# Side-chain swaps in a nanobody against glutaredoxin 3

The target is bacterial glutaredoxin 3: MDNKTELVLYTRPTCSDCQDAKAYLAEHNIPYEHKDVGADPSLEQDMKNISGAKIVPVFAFYKKGLFGKKLTHHFIGFERNRQEIVDLLL

The starting nanobody, numbered sequentially along its chain: QLQLVESGGGLVQAGGSMRLSCAASGSISNYLMGWHRQAPGKQRELVAAIRGGVTDYDDSVKGRFTISRDNTKNTVYLQMNSLKVEDTAVYYCARLESYYYGVAEYWGQGTQVTVSS

A model of the two together, with the target as the first chain:
Amino acid sequence: MDNKTELVLYTRPTCSDCQDAKAYLAEHNIPYEHKDVGADPSLEQDMKNISGAKIVPVFAFYKKGLFGKKLTHHFIGFERNRQEIVDLLL
Amino acid sequence: QLQLVESGGGLVQAGGSMRLSCAASGSISNYLMGWHRQAPGKQRELVAAIRGGVTDYDDSVKGRFTISRDNTKNTVYLQMNSLKVEDTAVYYCARLESYYYGVAEYWGQGTQVTVSS
């Protein structure tokens, strides 16, 4: 993942795919901002604005742009999108 | 509660031009506005954004597309020139979040643009 890319990860505590995502990011020392929907349910609206759904995990990739941080990619689910996510992290 | 309504989509031959309009139910003059598109089987992607006199474009449309707005009519426009088959998508008008743009606070219902060879 290039040094201009920021990852934000939305999770719930009871979500096994979320735990797999966190474990992968930790194992590979990938920096990310964690947003725990279980701790702050208002984050559900953020997920809907990003992905159109309230299903976790949500990966949101950002780059610096002219008005702030530009959303470049998003994914719902880690295992179902594993190849595409890993390709962006390299 | 802002409502956004897109119009102007349709069928156009490759190389042609089309202008999309987005009517807002309230003032847009201080907001970051944008156009997204979603092609079949692809994720929705930001195409162009505008705030004040500043514009930003996806690389795939630079030099071909122009975003503009008329604050007195609460309307955002997307002029699309030199259209290609890969520009075929549903186009959405959006009011974008002020810092994390590409993320919309409000979306329109979309207008279909189909570019035929």

All structures and binding effects here are computational predictions, not experimental measurements.

## T55V+G102A

Consider T55V+G102A, which is predicted to improve binding over the starting design. In the binder's CDR3, Gly102 only grazes target Leu71, whereas alanine rests against it. Position 55 in CDR2 stays at the fringe of target Leu66 and Phe67.

Elsewhere, binder Asp56 gains a hydrogen bond to the target's Leu66 backbone. Binder Tyr99 gains contact with target Phe67 and Lys70 but loses its backbone bond to Lys69. The added methyl at 102 may help seat CDR3, though neither swap is tested alone. This mutant becomes the template, the base for further swaps.

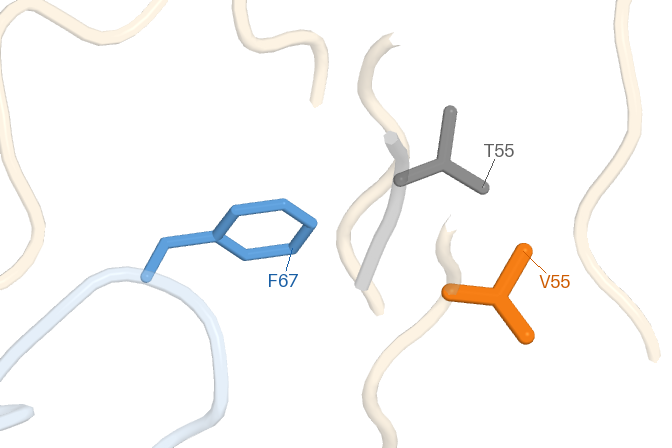
T55V beside target Phe67, with the old side chain gray, the new one orange and the target blue. These views use one predicted model apiece and draw its polar contacts as dashes; the discussion ignores those that don't recur across predictions.

## Y99E+A102G

Predicted affinity following Y99E+A102G decreases relative to the template. Binder Tyr99 lies along target residues Phe67 to Lys70 and forms a backbone hydrogen bond with Leu71. Glutamate makes only a backbone bond, to target Lys69, while Gly102 gives up close contact with Leu71. The pose shifts, and binder Tyr101 trades its hydrogen bond to target Asp46 for contacts with the Gly65 to Phe67 loop. Lost nonpolar contact plausibly outweighs any attraction between glutamate and the target's lysines.

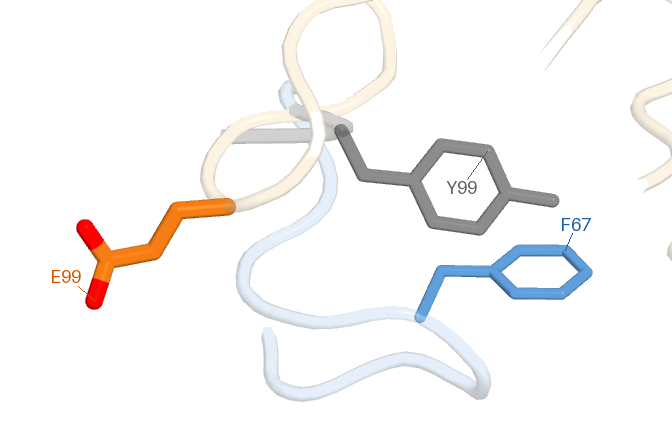
Y99E near target Phe67, with the old binder overlaid on the new pose.

## D56Y+Y101L

The D56Y+Y101L mutant is predicted to be a far weaker binder than the template. Binder Asp56 normally bonds to the target's Leu66 backbone and forms a salt bridge with Lys70, while binder Tyr101 hydrogen-bonds to target Asp46 and leans on Asn49 and Ile50. The mutant cannot be placed reliably on the target. The swaps remove a charge and a hydroxyl, so polar contacts may suffer at both sites.

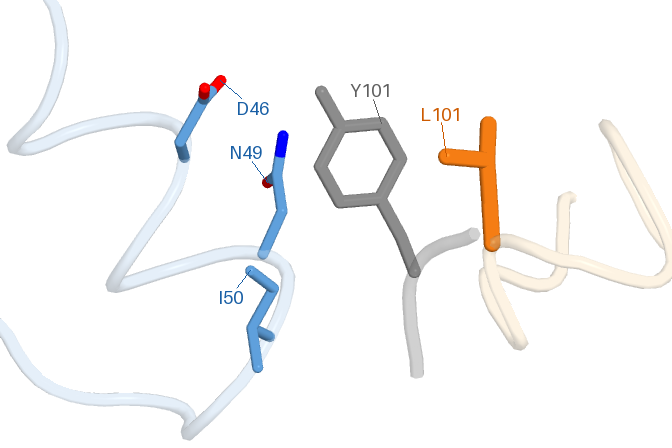
Y101L overlaid on the template's pose, with target Asp46, Asn49 and Ile50.

## A49V+Y99Q

The A49V+Y99Q mutant's computed affinity falls sharply. In the template, binder Ala49 and Tyr99 both touch target Phe67. Valine adds bulk in CDR2, and glutamine replaces a broad ring with a flexible polar group that may suit phenylalanine poorly. No dependable complex emerges to show which change matters.

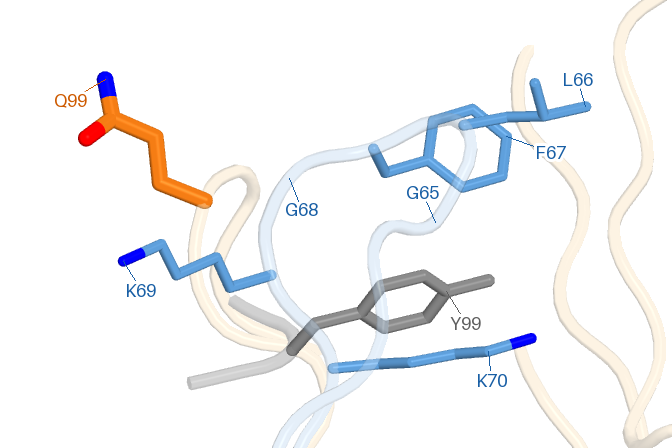
Y99Q superposed on the template's pose, beside target Gly65 through Lys70.

## R51H+Y101R

Modelling suggests that R51H+Y101R hinders recognition of the target. Binder Arg51 in CDR2 lies against target Phe67, a suitable partner for arginine's long chain and flat charged tip. Histidine has less reach, and arginine at 101 brings a charge to where the binder meets target Ile50. Either could be costly, but the mutant's arrangement is uncertain, and a salt bridge to target Asp46 cannot be assumed.

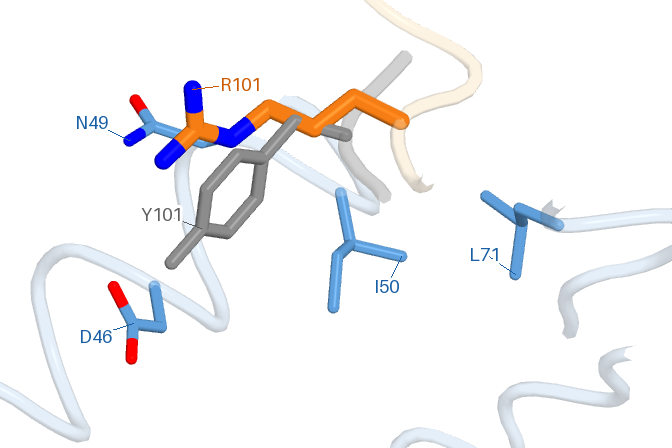
Y101R with target Asp46, Asn49, Ile50 and Leu71.

## Y100D+Y101N

Consider Y100D+Y101N, which is expected to worsen binding. Like the tyrosine it replaces, binder Asp100 touches target Tyr62 and bonds to it through the backbone, but it loses contact with Lys69. Binder Asn101 still meets target Asn49 and Ile50, yet no longer reaches Asp46. The two shorter, polar side chains cover less of the target, which may account for the decline.

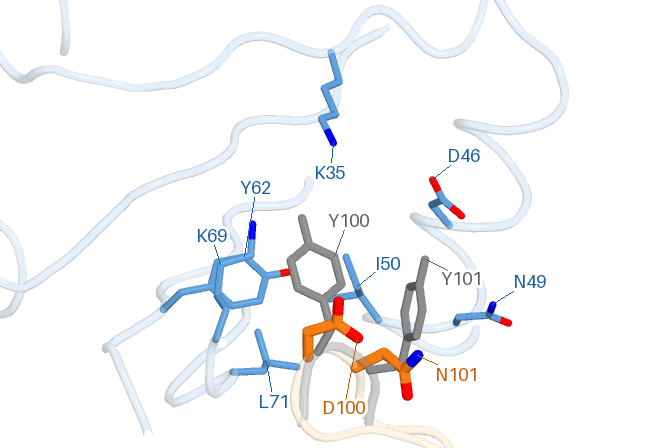
Y100D+Y101N among target residues including Asp46, Asn49, Ile50, Tyr62 and Lys69.

## R51V+Y99K

The R51V+Y99K mutant is modelled as a much weaker binder than the template. Both swaps alter binder side chains that flank target Phe67, and no trustworthy placement results. Valine may be too short to stand in for Arg51, while lysine at 99 would put a positive charge near target Lys69 and Lys70.

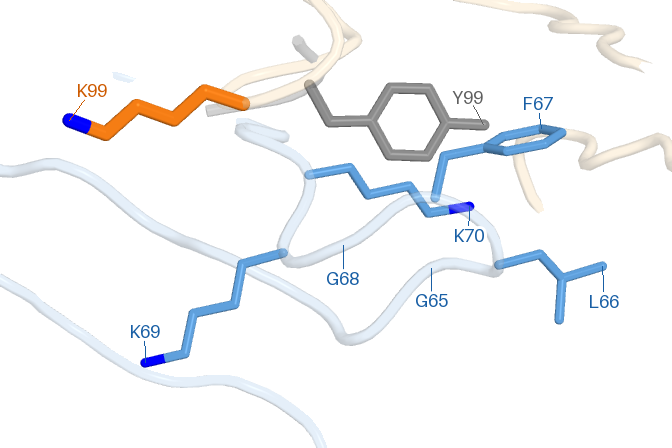
Y99K overlaid on the template's pose, along target Gly65 through Lys70.

## D56L+Y99W

The D56L+Y99W mutant's predicted affinity drops steeply. Leucine resembles binder Asp56 in shape, but its side chain can form neither the salt bridge to target Lys70 nor the hydrogen bond to Leu66. Tryptophan may also crowd the space that binder Tyr99 occupies. Both explanations are inferences, since the mutant's contacts are unresolved.

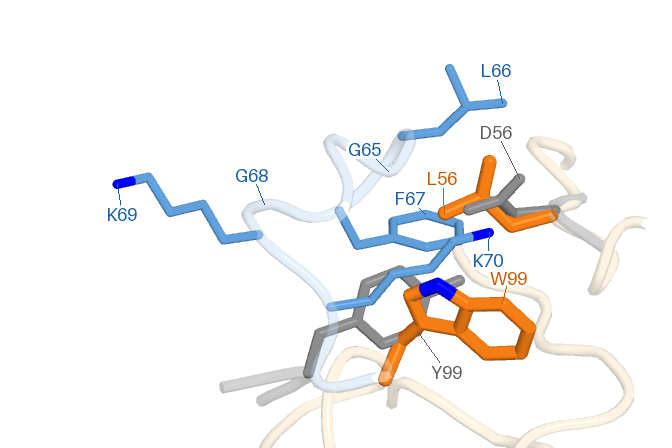
D56L+Y99W superposed on the template's pose, with target Gly65 through Lys70.

## L32I+R51L

The calculations suggest that L32I+R51L impairs recognition. Binder positions 32, in CDR1, and 51 both keep touching target Phe67, and binder Tyr100 even gains a backbone hydrogen bond with target Leu71. The contacts do not explain the loss, though the exact fit around the ring may matter more than hydrophobicity alone.

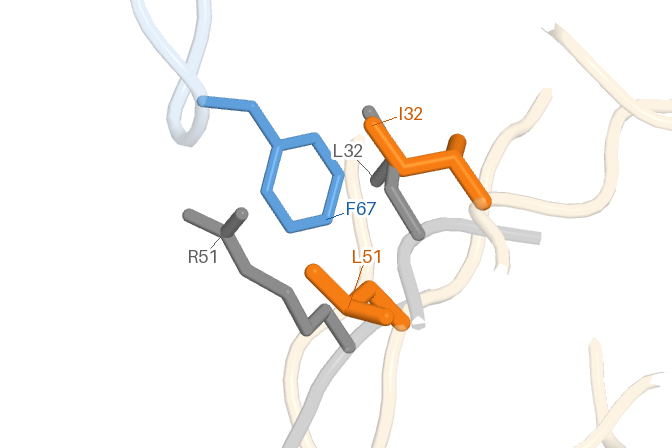
L32I+R51L around target Phe67.

## D56E+Y101M

Consider D56E+Y101M, which is predicted to worsen binding greatly. Glutamate keeps the charge of binder Asp56, but its extra methylene could misalign the bonds to target Leu66 and Lys70. Methionine cannot reproduce the hydrogen bond from binder Tyr101 to target Asp46. With two changes and no reliable structure, the cause stays open.

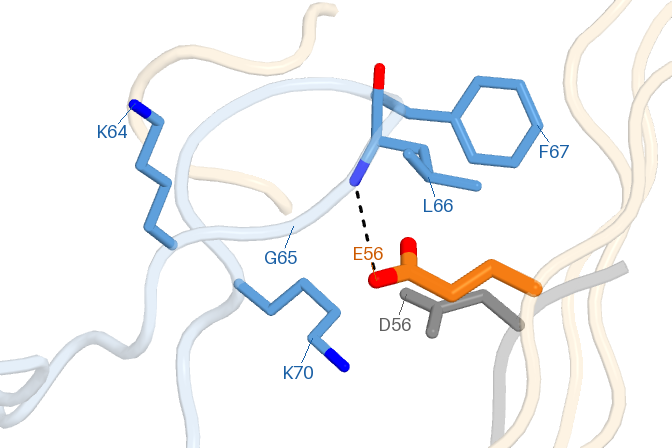
D56E beside target Lys64, Gly65, Leu66, Phe67 and Lys70.

## L32F+Y100R

Computed affinity following L32F+Y100R falls far below the template's. Binder Leu32 already touches target Phe67, so a larger ring may not fit. Arginine replaces binder Tyr100, which lies against target Tyr62 and Lys69, and might be repelled by that lysine. The modelled complex is too uncertain to confirm either idea.

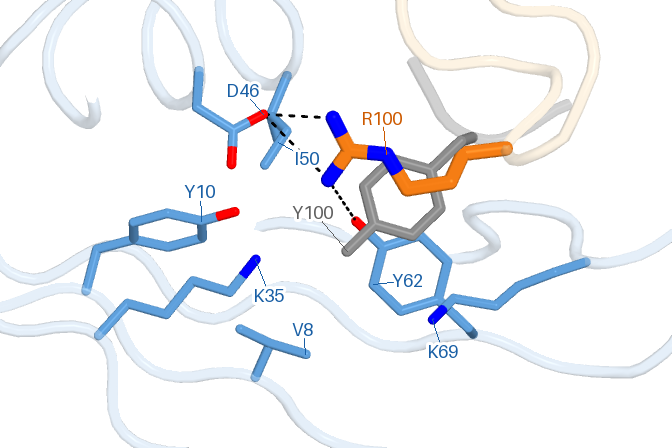
Y100R among target residues including Lys35, Asp46, Ile50, Tyr62 and Lys69.

## Y99K+A102G

The Y99K+A102G mutant is expected to bind more weakly than the template. The binder loses both the ring that lies along target Phe67 to Lys70 and the methyl that meets Leu71, and its position becomes ill defined. Both mutants with Lys99 fare poorly, consistent with repulsion by the target's lysines, although neither isolates that swap.

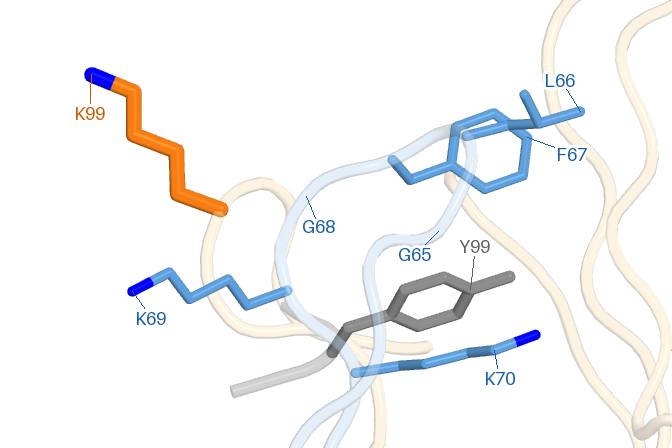
Y99K placed on the template's pose, next to target Gly65 through Lys70.

## D56E+Y99W

The D56E+Y99W mutant's modelled affinity decreases greatly. Binder Asp56 and Tyr99 both engage target Phe67 and Lys70, and enlarging them may crowd this shared patch, though no credible complex is available to check. Each swap has now fared badly with two different partners, which casts suspicion on both without separating their effects.

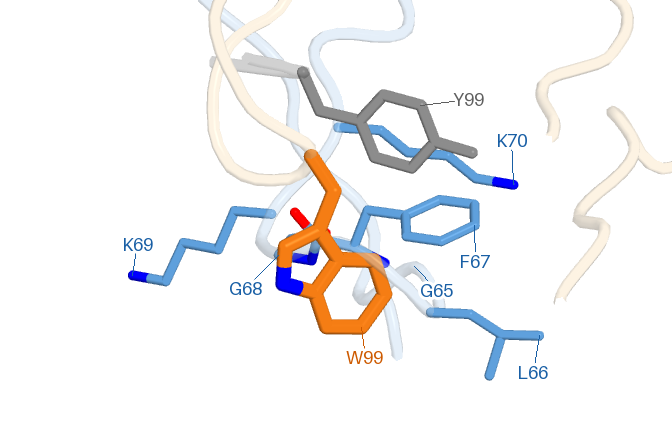
Y99W overlaid on the template's pose, facing target Gly65 through Lys70.

## Y99V+Y100A

Modelling suggests that Y99V+Y100A greatly enhances recognition. Binder Val99 retains contact with target Phe67 and Lys70 and the backbone bond to Leu71, while releasing Gly68 and Lys69. Binder Ala100 only brushes target Tyr62 and its surroundings, and binder Tyr101 loses its hold on target Asp46.

These lost contacts do not explain the gain. One possibility is that compact, nonpolar valine, which favors an extended backbone, pairs with the target strand better than tyrosine or the polar and bulky replacements tried earlier. Alanine might also relieve crowding. Both swaps enter the template.

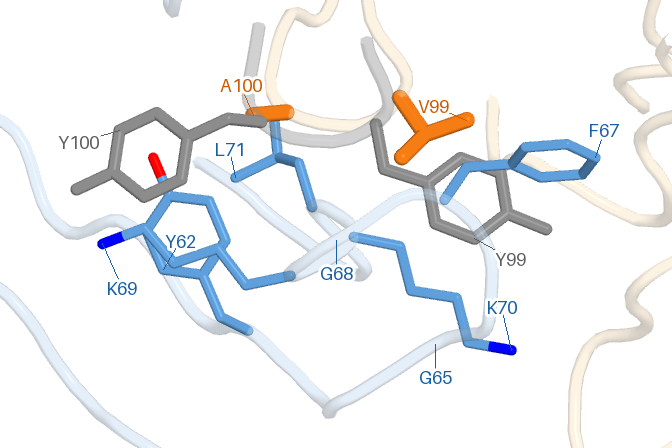
Y99V+Y100A with target Tyr62, Gly65 and Phe67 through Leu71.

## L32G+Y101H

Consider L32G+Y101H, which is predicted to bind far less well than the new template. Glycine removes the side chain with which binder Leu32 meets target Phe67, and histidine offers target Asn49 a smaller, more polar ring than binder Tyr101. A gap beside the phenylalanine is a plausible cost, but the mutant has no well-defined placement.

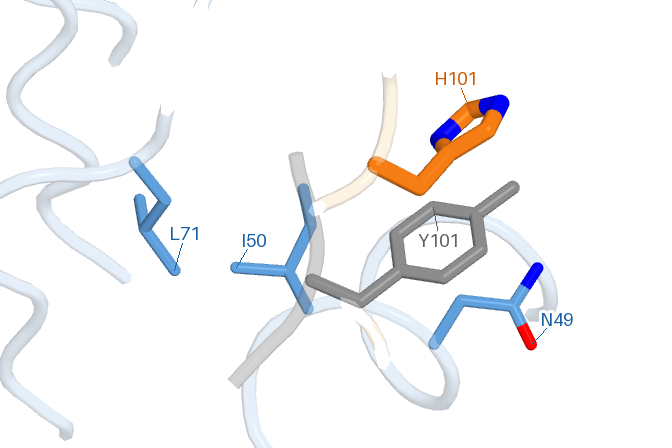
Y101H superposed on the template's pose, near target Asn49, Ile50 and Leu71.

## L32D+V99A

Expected affinity following L32D+V99A decreases sharply against the template. Binder Leu32 and Val99 both present hydrocarbon to target Phe67. Aspartate would set a charge beside that ring, and alanine would cover less of it. The new contacts cannot be established, but both changes probably erode the same hydrophobic patch.

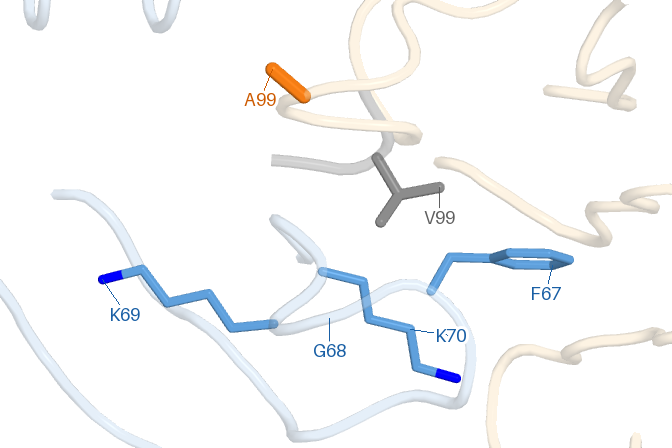
V99A overlaid on the template's pose, with target Phe67 through Lys70.

## A49V+A104H

The A49V+A104H mutant is predicted to be a stronger binder than the template. Binder Val49 keeps alanine's contact with target Phe67 and may fill the space more snugly. Position 104 in CDR3 has no consistent target contact before or after, although an indirect effect is possible. Binder Asp56 loses contact with target Gly65.

The earlier decline with A49V+Y99Q may therefore owe more to glutamine, though the templates differ. Both A49V and A104H are carried forward.

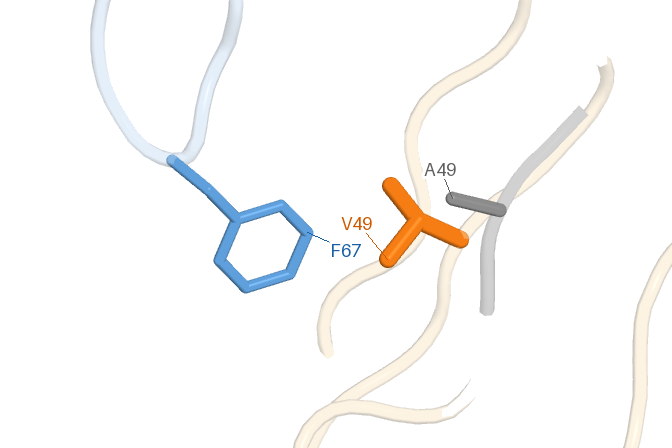
A49V beside target Phe67.

## D56N+V103A

The D56N+V103A mutant's computed affinity drops far below the template's. Asparagine preserves the size of binder Asp56 but lacks the charge for its salt bridge with target Lys70. Binder Val103 touches target Asn49 and shares a backbone hydrogen bond with it; alanine could keep that bond but offers less surface. The mutant's placement is unreliable, so either loss may contribute.

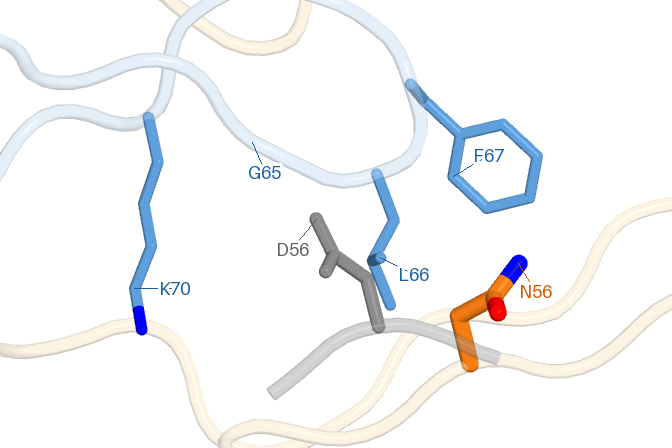
D56N with target Gly65, Leu66, Phe67 and Lys70.

## The resulting design

The best design carries A49V+T55V+Y99V+Y100A+G102A+A104H. It is predicted to bind far better than the starting nanobody, and its interface is modelled with confidence.

Its sequence is: QLQLVESGGGLVQAGGSMRLSCAASGSISNYLMGWHRQAPGKQRELVAVIRGGVVDYDDSVKGRFTISRDNTKNTVYLQMNSLKVEDTAVYYCARLESVAYAVHEYWGQGTQVTVSS

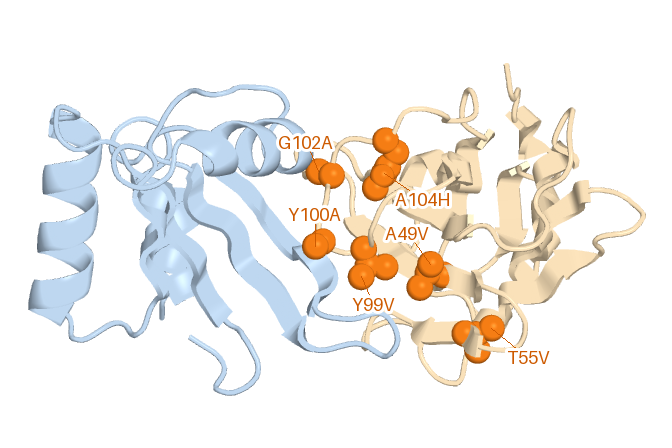
The final complex, with the target pale blue, the binder pale orange and side chains that differ from the start as orange spheres.

## What this target wants from a binder

The predictions favor a close-fitting, largely nonpolar cradle for target Phe67, built from binder Leu32, Val49, Arg51, Val54 and Val99. Beside it they favor Asp56, whose short acidic side chain links the target's Leu66 backbone and Lys70. Every mutant that replaces it is predicted to bind far worse, even with glutamate or asparagine.

In CDR3, they favor compact side chains at 99, 100 and 102, with backbone groups supplying the hydrogen bonds: Val99 to target Leu71, Ala100 to target Tyr62, and Ala102 and Val103 to Asn49 in the target's helix. Binder Tyr101 also rests against Asn49, and no mutant replacing it is favored. Binder Gln43 and Tyr57 add hydrogen bonds to target His74 and Lys70, respectively.

The predictions argue against charged, polar or very bulky replacements at binder position 99, against returning to Gly102, and against disturbing Leu32, Arg51 or Asp56. Because all swaps come in pairs, these preferences are inferred from combinations rather than established one residue at a time.